A protein surface that mixes greasy side chains with charges and amides poses an awkward problem: a binder has to cover the hydrocarbon without stripping water from polar groups that then find no partner. Our target, a rhodanese-like domain-containing protein from Thermodesulfobacteriota, offers such a surface.

Target sequence: MAINTGDDEAIDIAIFKKIISQNPDSIQLIDVRDKDEYAAGHFKTAVNIPTDELEKQIKTLSDAKPIVFVCNTGAKSGEAYYMLQDLRPDLKKVQYLDAECTYSADSTYKIQKPK

The starting minibinder, 67 residues long: DLDYLFSMSPKELEEIFSKGLMEEVKKKNPSEDDILYISYLLKQYVKTGDRMYKINLVNAIKQIMAQ

Computed backbone of the complex, before any changes:
């Protein structure tokens, strides 16, 4: 079996945690939750583009850095990933976080494997 | 001492890892997550040629080796 080369649609949770802690500026972290969910707590470097706004903004997304979509679960972030695969196949460095994420008002978060 | 890695191409880095650099890293008893992360960074650098992955990879190795 070949070494996993980044064809994975879902980023490994441990790798995501390392990126956020060590090199957060190395990715474009896009939070696809609603504005009020994002305002209540989010990953520090995340930019909010709710799913209902993403299609409108999809042409402006840059290929300069890898894109990682996050949400409360992998459902909406996975949908955002597949929307990009369909509408922007030129973007080769796209993944989503397939994890259950809990965001707290005190700016903490919890990332767990999907159920 | 590890700064020479910054000048390496994707193929050169892949080669030096297979020829012993990974063994030297493992001698420092890094966490499993650290090993996964450097393996991921190497894979992405090899796949894309994007220097960002090389820079992050070399810095992660330097942190482990400085323990």
């Amino acid at each position: 079996m070949a070494i996993n080369t980044g064809d994975d649609e879902a980023i490994d949770i441990a790798i995501f945690k390392k990126i956020i802690s060590q090199n957060p500026d190395s990715i474009q972290l896009i939070d696809v939750r609603d504005k009020d969910e994002y305002a209540a707590g989010h990953f520090k470097t995340a930019v909010n583009i709710p799913t209902d706004e993403l299609e409108k903004q999809i042409k402006t997304l840059s290929d300069a850095k890898p894109i990682v979509f996050v949400c409360n679960t992998g459902a909406k972030s996975g949908e955002a990933y597949y929307m990009l695969q369909d509408l922007r196949p030129d973007l080769k460095k796209v993944q989503y976080l397939d994890a259950e994420c809990t965001y707290s008002a005190d700016s903490t978060y919890k990332i767990q494997k999907p159920k | 001492d590890l700064d020479y890695l910054f000048s390496m191409s994707p193929k050169e880095l892949e080669e030096i890892f297979s020829k012993g650099l990974m063994e030297e890293v493992k001698k420092k008893n890094p966490s499993e997550d650290d090993i996964l992360y450097i393996s991921y960074l190497l894979k992405q650098y090899v796949k894309t040629g994007d220097r960002m992955y090389k820079i992050n990879l070399v810095n992660a190795i330097k942190q482990i080796m400085a323990q």

Every structure and outcome here comes from computation rather than measurement. Each variant changes the working design, meaning the best binder so far.

## Variant 1: D33N/Y37H/K47E

All three positions lie in binder helix 4. The starting design has no reliable placement on the target, so their contacts are unknown. Would D33N/Y37H/K47E make the binder better?

Result: Probably not; it looks worse. The placement stays uncertain, and no single change can be blamed.

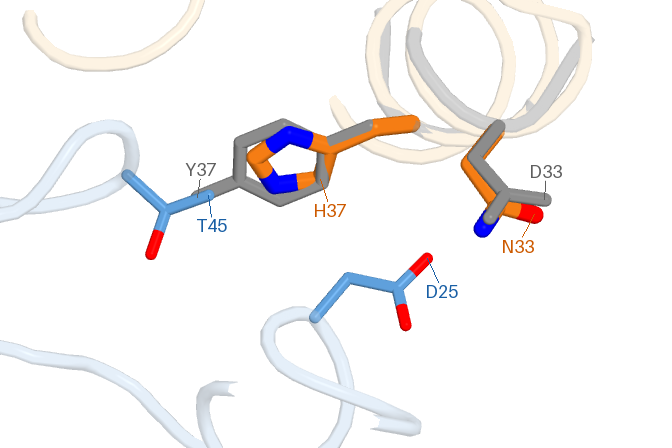
Y37H and D33N with target D25 and T45, the old binder laid onto the new pose; old side chains are gray, new ones orange and target residues blue. The close-ups each come from a single predicted structure, whose polar contacts are dashed; the text goes by what most predictions agree on, which may be fewer bonds.

## Variant 2: D34Y/K47H/N56L

Binder D34 and K47 sit in helix 4 and N56 in helix 5, with no known partners. Does binding survive D34Y/K47H/N56L intact?

Result: No, it is predicted to weaken. There are no trustworthy contacts to explain why.

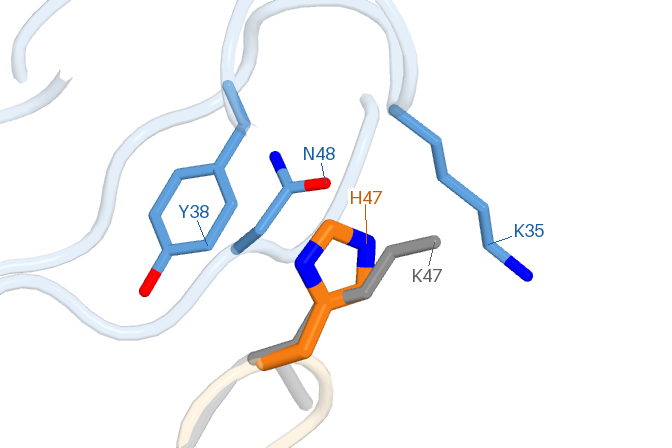
K47H with target K35, Y38 and N48, the old binder laid onto the new pose.

## Variant 3: D33E

This change lengthens a helix 4 acid, its contacts unknown, by one carbon. How does D33E affect the thermodynamic favourability of binding?

Result: It goes down in the prediction, with the binding geometry still unresolved.

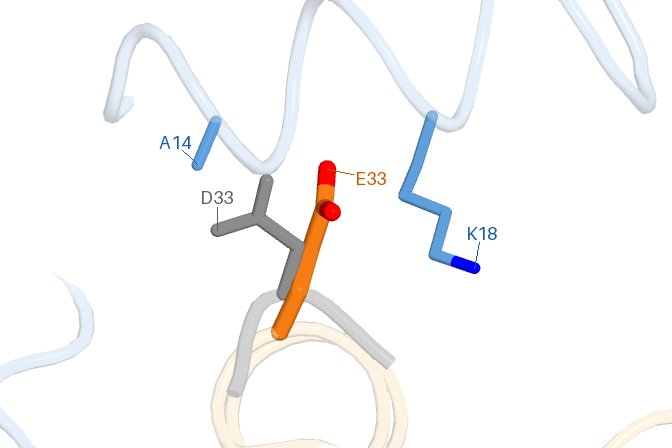
D33E with target A14 and K18.

## Variant 4: L36T/K43E/D50E

Binder L36 and K43 belong to helix 4 and D50 to the following loop; none has established contacts. Does L36T/K43E/D50E give better affinity than the working design has?

Result: No, poorer predicted affinity. Without a dependable complex, the cause stays open.

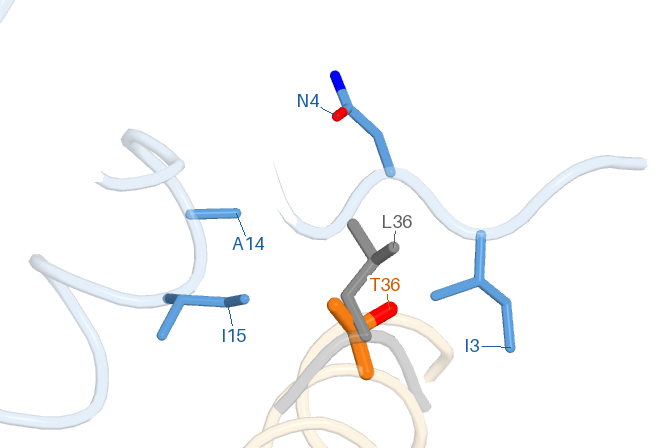
L36T with target I3, N4, A14 and I15.

## Variant 5: T48I

Binder T48, in helix 4 with no known partner, trades its hydroxyl for more hydrocarbon. Does T48I hurt or help binding?

Result: It is predicted to hurt. The binder again has no convincing placement.

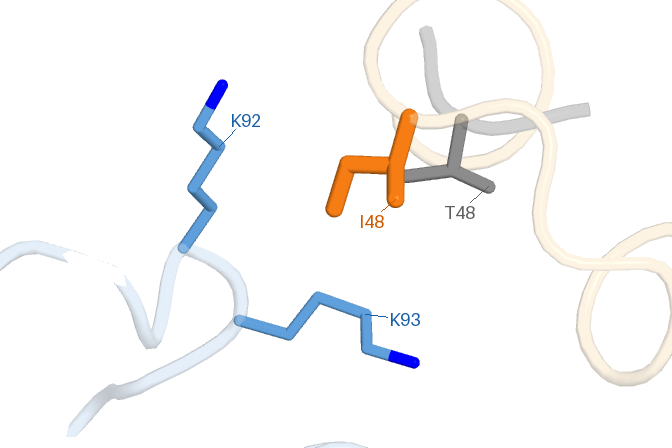
T48I with target K92 and K93.

## Variant 6: M52V

In binder helix 5, a long, flexible methionine with unknown contacts becomes a short, branched valine. Would M52V make the binder better?

Result: Probably, yes, and by a wide margin. A credible complex appears, with V52 resting against target S26 and P66. The compact side chain may let the helix settle where methionine is too long. This becomes the working design.

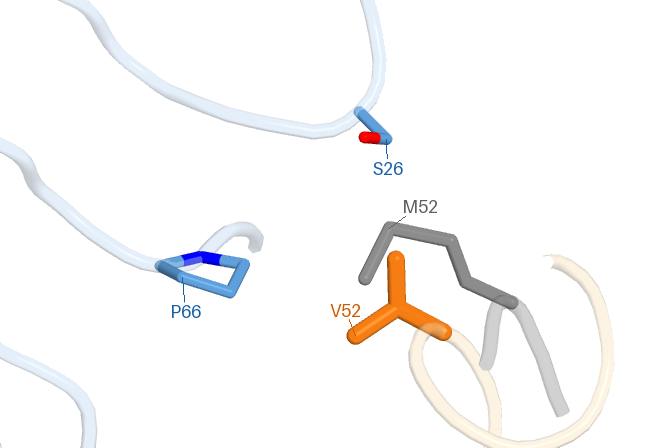
M52V with target S26 and P66.

## Variant 7: Y37K/Y40I/K43R

On helix 4, binder Y37 lies against target I15, K18 and I19 and hydrogen-bonds to N23. Binder Y40 meets target T5, I15 and Q95, hydrogen-bonding to the last, while binder K43 forms a salt bridge with target D8. Does binding survive Y37K/Y40I/K43R intact?

Result: No, predicted binding weakens sharply. The complex loses definition, plausibly because both rings covering target I15 are gone, though the changes cannot be separated.

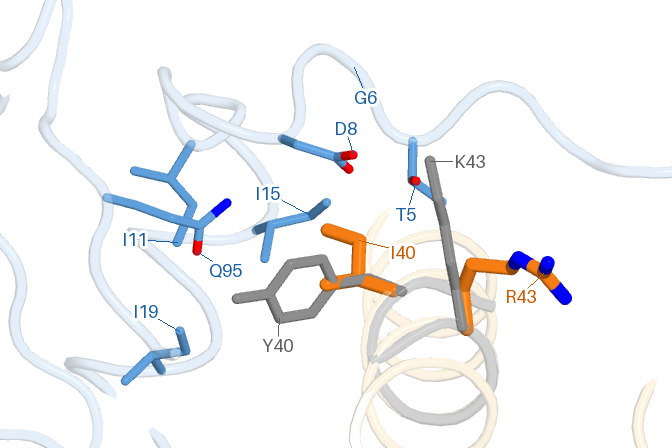
Y40I and K43R laid onto the earlier pose, with target T5, G6, D8, I11, I15, I19 and Q95.

## Variant 8: L36Q

Binder L36 nestles against target T5 and I15. How does L36Q affect the favourability of binding?

Result: It goes far down in the model, and no reliable placement remains. A polar amide is probably a poor cover for the hydrocarbon of target I15.

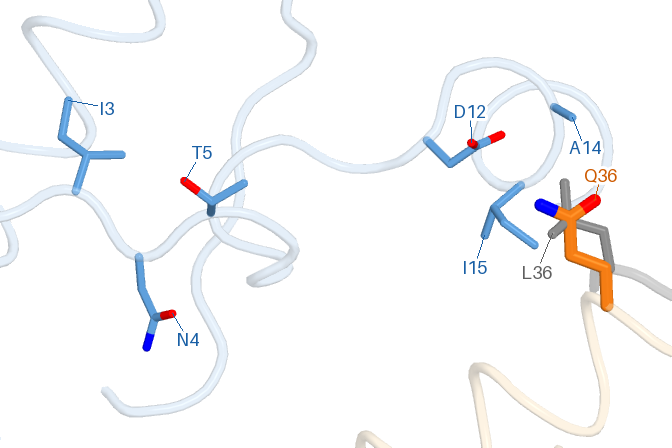
L36Q with target I3, N4, T5, D12, A14 and I15.

## Variant 9: K47L

Binder K47 forms a salt bridge with target D8. Does K47L improve on the working design's affinity?

Result: No, predicted affinity is far poorer. Leucine cannot pair with a carboxylate, which may explain why the docking becomes uncertain.

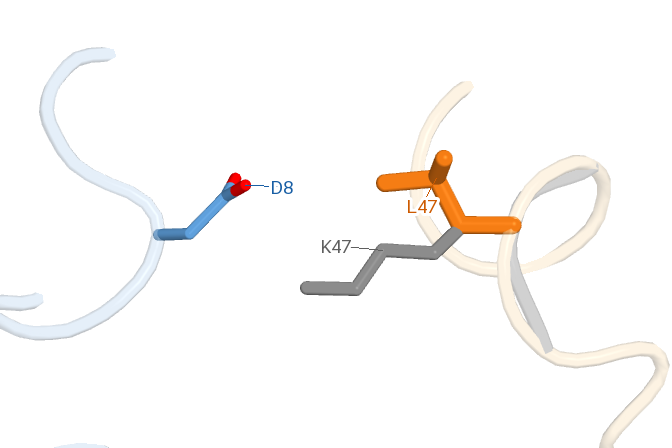
K47L laid onto the earlier pose, with target D8.

## Variant 10: D33E with V52 present

Binder D33 now grazes target A14 and K18. Does D33E hurt or help binding in this setting?

Result: It hurts in the prediction, as before. E33 brushes only target K18. Elsewhere, binder L36 reaches target I3, and the hydrogen bond to target N23 passes from binder Y37 to binder N56, which loses its packing there. The cost may lie in this rearrangement.

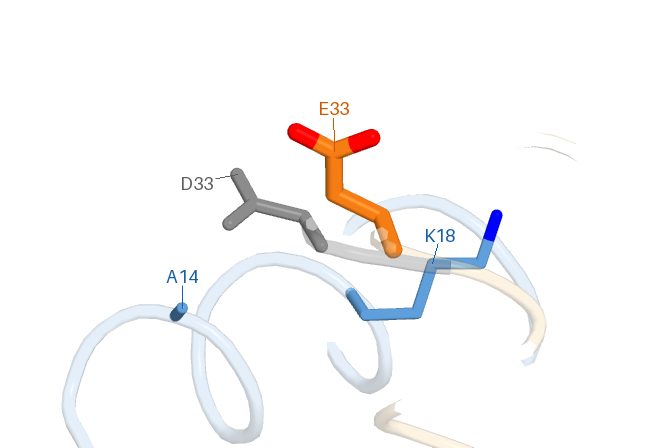
D33E with target A14 and K18.

## Variant 11: Y53L

Binder Y53, in helix 5, leans on target P66 and K93. Would Y53L make the binder better?

Result: Probably not; it looks far worse, with no settled pose. A broad aromatic face can cover a proline ring and a lysine's carbon chain together, and leucine likely lacks that reach.

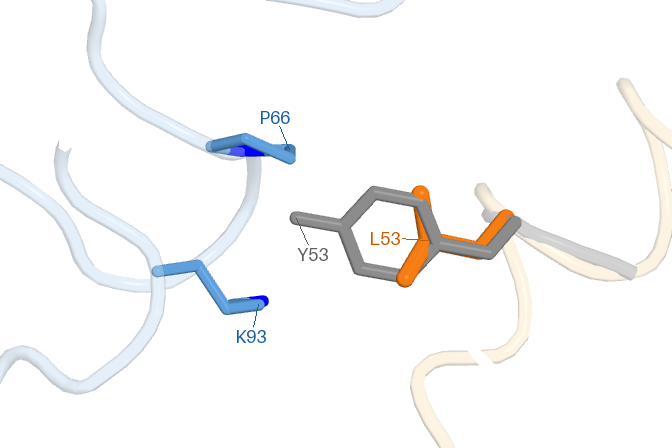
Y53L laid onto the earlier pose, with target P66 and K93.

## Variant 12: I35G/K43E/V52H

Binder I35, in helix 4, skims target I3; binder K43 pairs with target D8; and binder V52 contacts target S26 and P66. Does binding survive I35G/K43E/V52H intact?

Result: No, modelled binding weakens greatly, and the placement becomes doubtful. Each change is suspect: glycine can loosen a helix, glutamate may repel target D8, and histidine may crowd valine's spot.

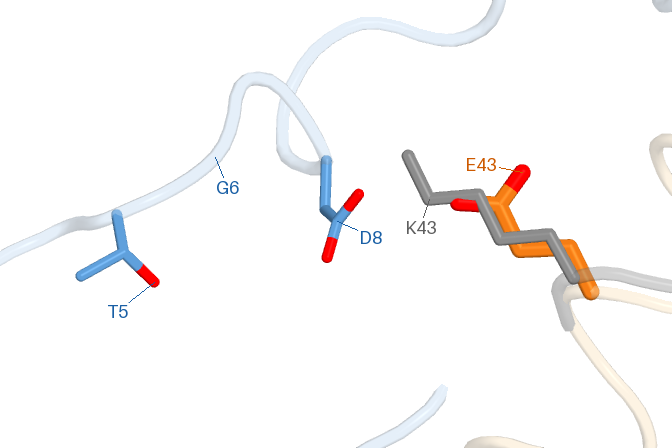
K43E with target T5, G6 and D8.

## Variant 13: D33R

Here binder D33, lightly touching target A14 and K18, reverses its charge. How does D33R affect the favourability of binding?

Result: Computed favourability drops steeply, leaving no clear pose. Repulsion from target K18 is plausible, but glutamate also fares worse here, so length may matter as well as charge.

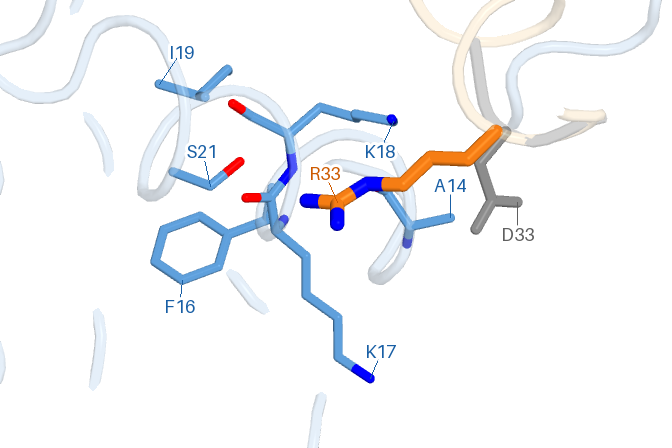
D33R laid onto the earlier pose, with target A14, F16, K17, K18, I19 and S21.

## Variant 14: S39N/T48I/A60H

In helix 4, binder S39 contacts target I3 and binder T48 contacts target K93. In helix 5, binder A60 just reaches target Q22. Does S39N/T48I/A60H give better affinity than the working design has?

Result: Yes, better predicted affinity, and all three changes carry forward. I48 spans target K92 and K93, H60 hydrogen-bonds to target Q22, and N39 has no consistent partner.

There are apparent costs: binder D50 approaches the like-charged target D63, binder Y40 leaves target T5, and target N23 loses its hydrogen bond with binder Y37 and its packing with binder N56. The new contacts presumably outweigh these. No single change earns the credit, especially as T48I alone makes the starting design worse.

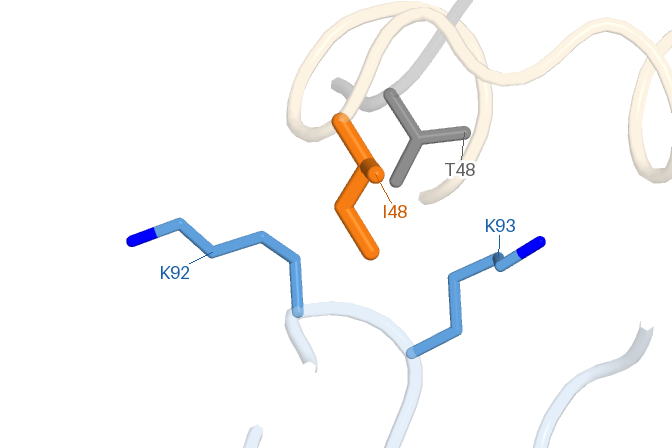
T48I with target K92 and K93.

## Variant 15: L36V/Y40W/D50E

Binder L36 touches target I15, and binder Y40 covers target I11, I15 and Q95, hydrogen-bonding to Q95. Binder D50 rests on target K93 in a salt bridge, near target D63. Does L36V/Y40W/D50E hurt or help binding?

Result: It is predicted to hurt badly, and the complex becomes uncertain. Each change keeps its chemical class, which suggests that size and shape matter at one or more of these positions.

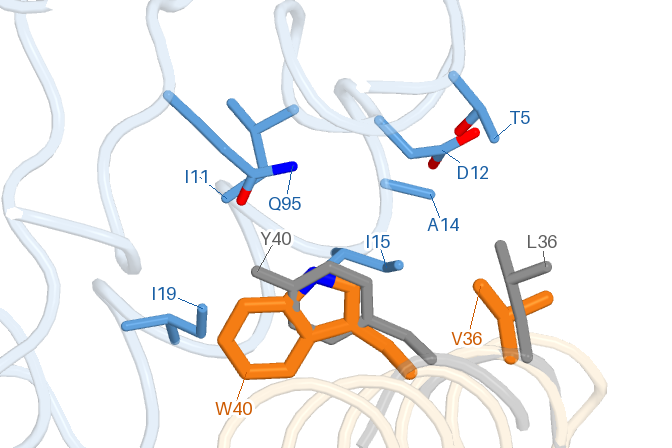
Y40W and L36V with target T5, I11, D12, A14, I15, I19 and Q95.

## Variant 16: I35L

Binder I35 now makes no lasting contact with the target. Would I35L make the binder better?

Result: Probably not; it looks much worse and no longer docks convincingly. Interface contacts do not explain this, though packing within the binder might.

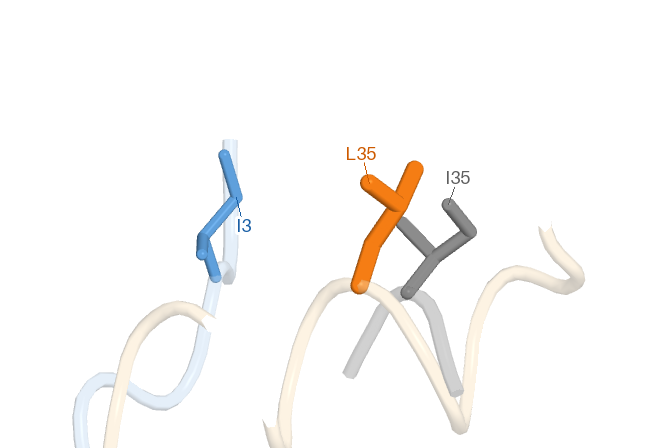
I35L with target I3.

## Variant 17: N56E

Binder N56 makes only glancing contact with target N23 and S26. Does binding survive N56E intact?

Result: Yes, and it is predicted to improve greatly. E56 hydrogen-bonds to target N23, perhaps because its longer arm brings a strong acceptor within easy reach. The working design takes on this change.

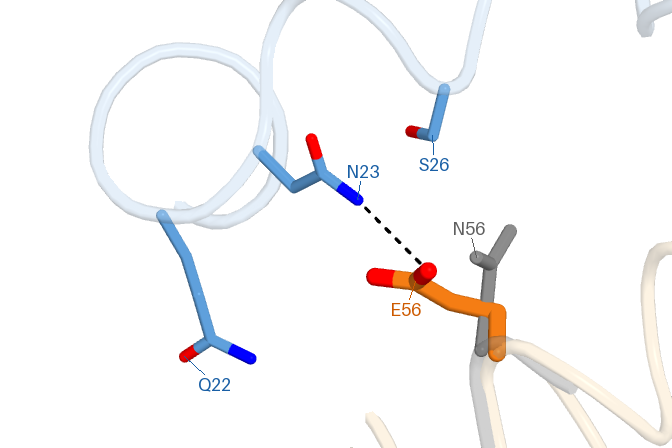
N56E with target Q22, N23 and S26.

## Variant 18: D34F/Y37F/K43E

Binder D34 forms a salt bridge with target K18, binder Y37 covers target I15, K18 and I19, and binder K43 grazes target D8. How does D34F/Y37F/K43E affect the favourability of binding?

Result: It goes far down in the prediction, with no dependable pose. Losing the salt bridge and placing an acid near target D8 are likely causes, although the missing tyrosine hydroxyl could contribute.

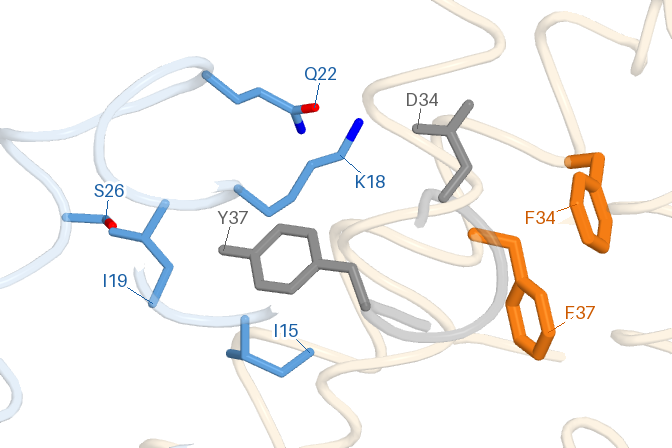
Y37F and D34F laid onto the earlier pose, with target I15, K18, I19, Q22 and S26.

## What this target wants

The best design overall is variant 17, which carries S39N/T48I/M52V/N56E/A60H. It has a confidently modelled interface and is predicted to bind far better than the start.

Final sequence: DLDYLFSMSPKELEEIFSKGLMEEVKKKNPSEDDILYINYLLKQYVKIGDRVYKIELVNHIKQIMAQ

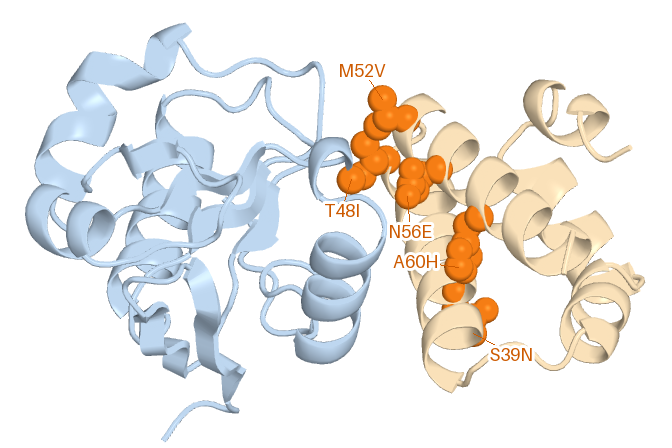
The final complex, with the target pale blue, the binder pale orange and side chains that differ from the start as orange spheres.

The predictions favor two patches of close packing. In one, binder L36, Y37 and Y40 cover target I15, with Y37 extending to target K18 and I19. In the other, a compact V52 and an aromatic Y53 meet target P66, while binder Y53 and I48 lie along target K93. Single changes support leucine at 36, valine at 52 and tyrosine at 53; the case for the others rests on contacts and grouped changes.

Around these patches, the predictions favor matched polar partners: binder D34, K47 and D50 form salt bridges with target K18, D8 and K93, respectively, and binder Y40, E56 and H60 hydrogen-bond to target Q95, N23 and Q22. Lysine at 47 and glutamate at 56 have the most direct support.

They argue against a polar side chain at binder position 36, a longer one at 33 and, less directly, acids facing target D8. They also favor keeping binder I35, where even a switch to leucine is costly despite the lack of a steady target contact.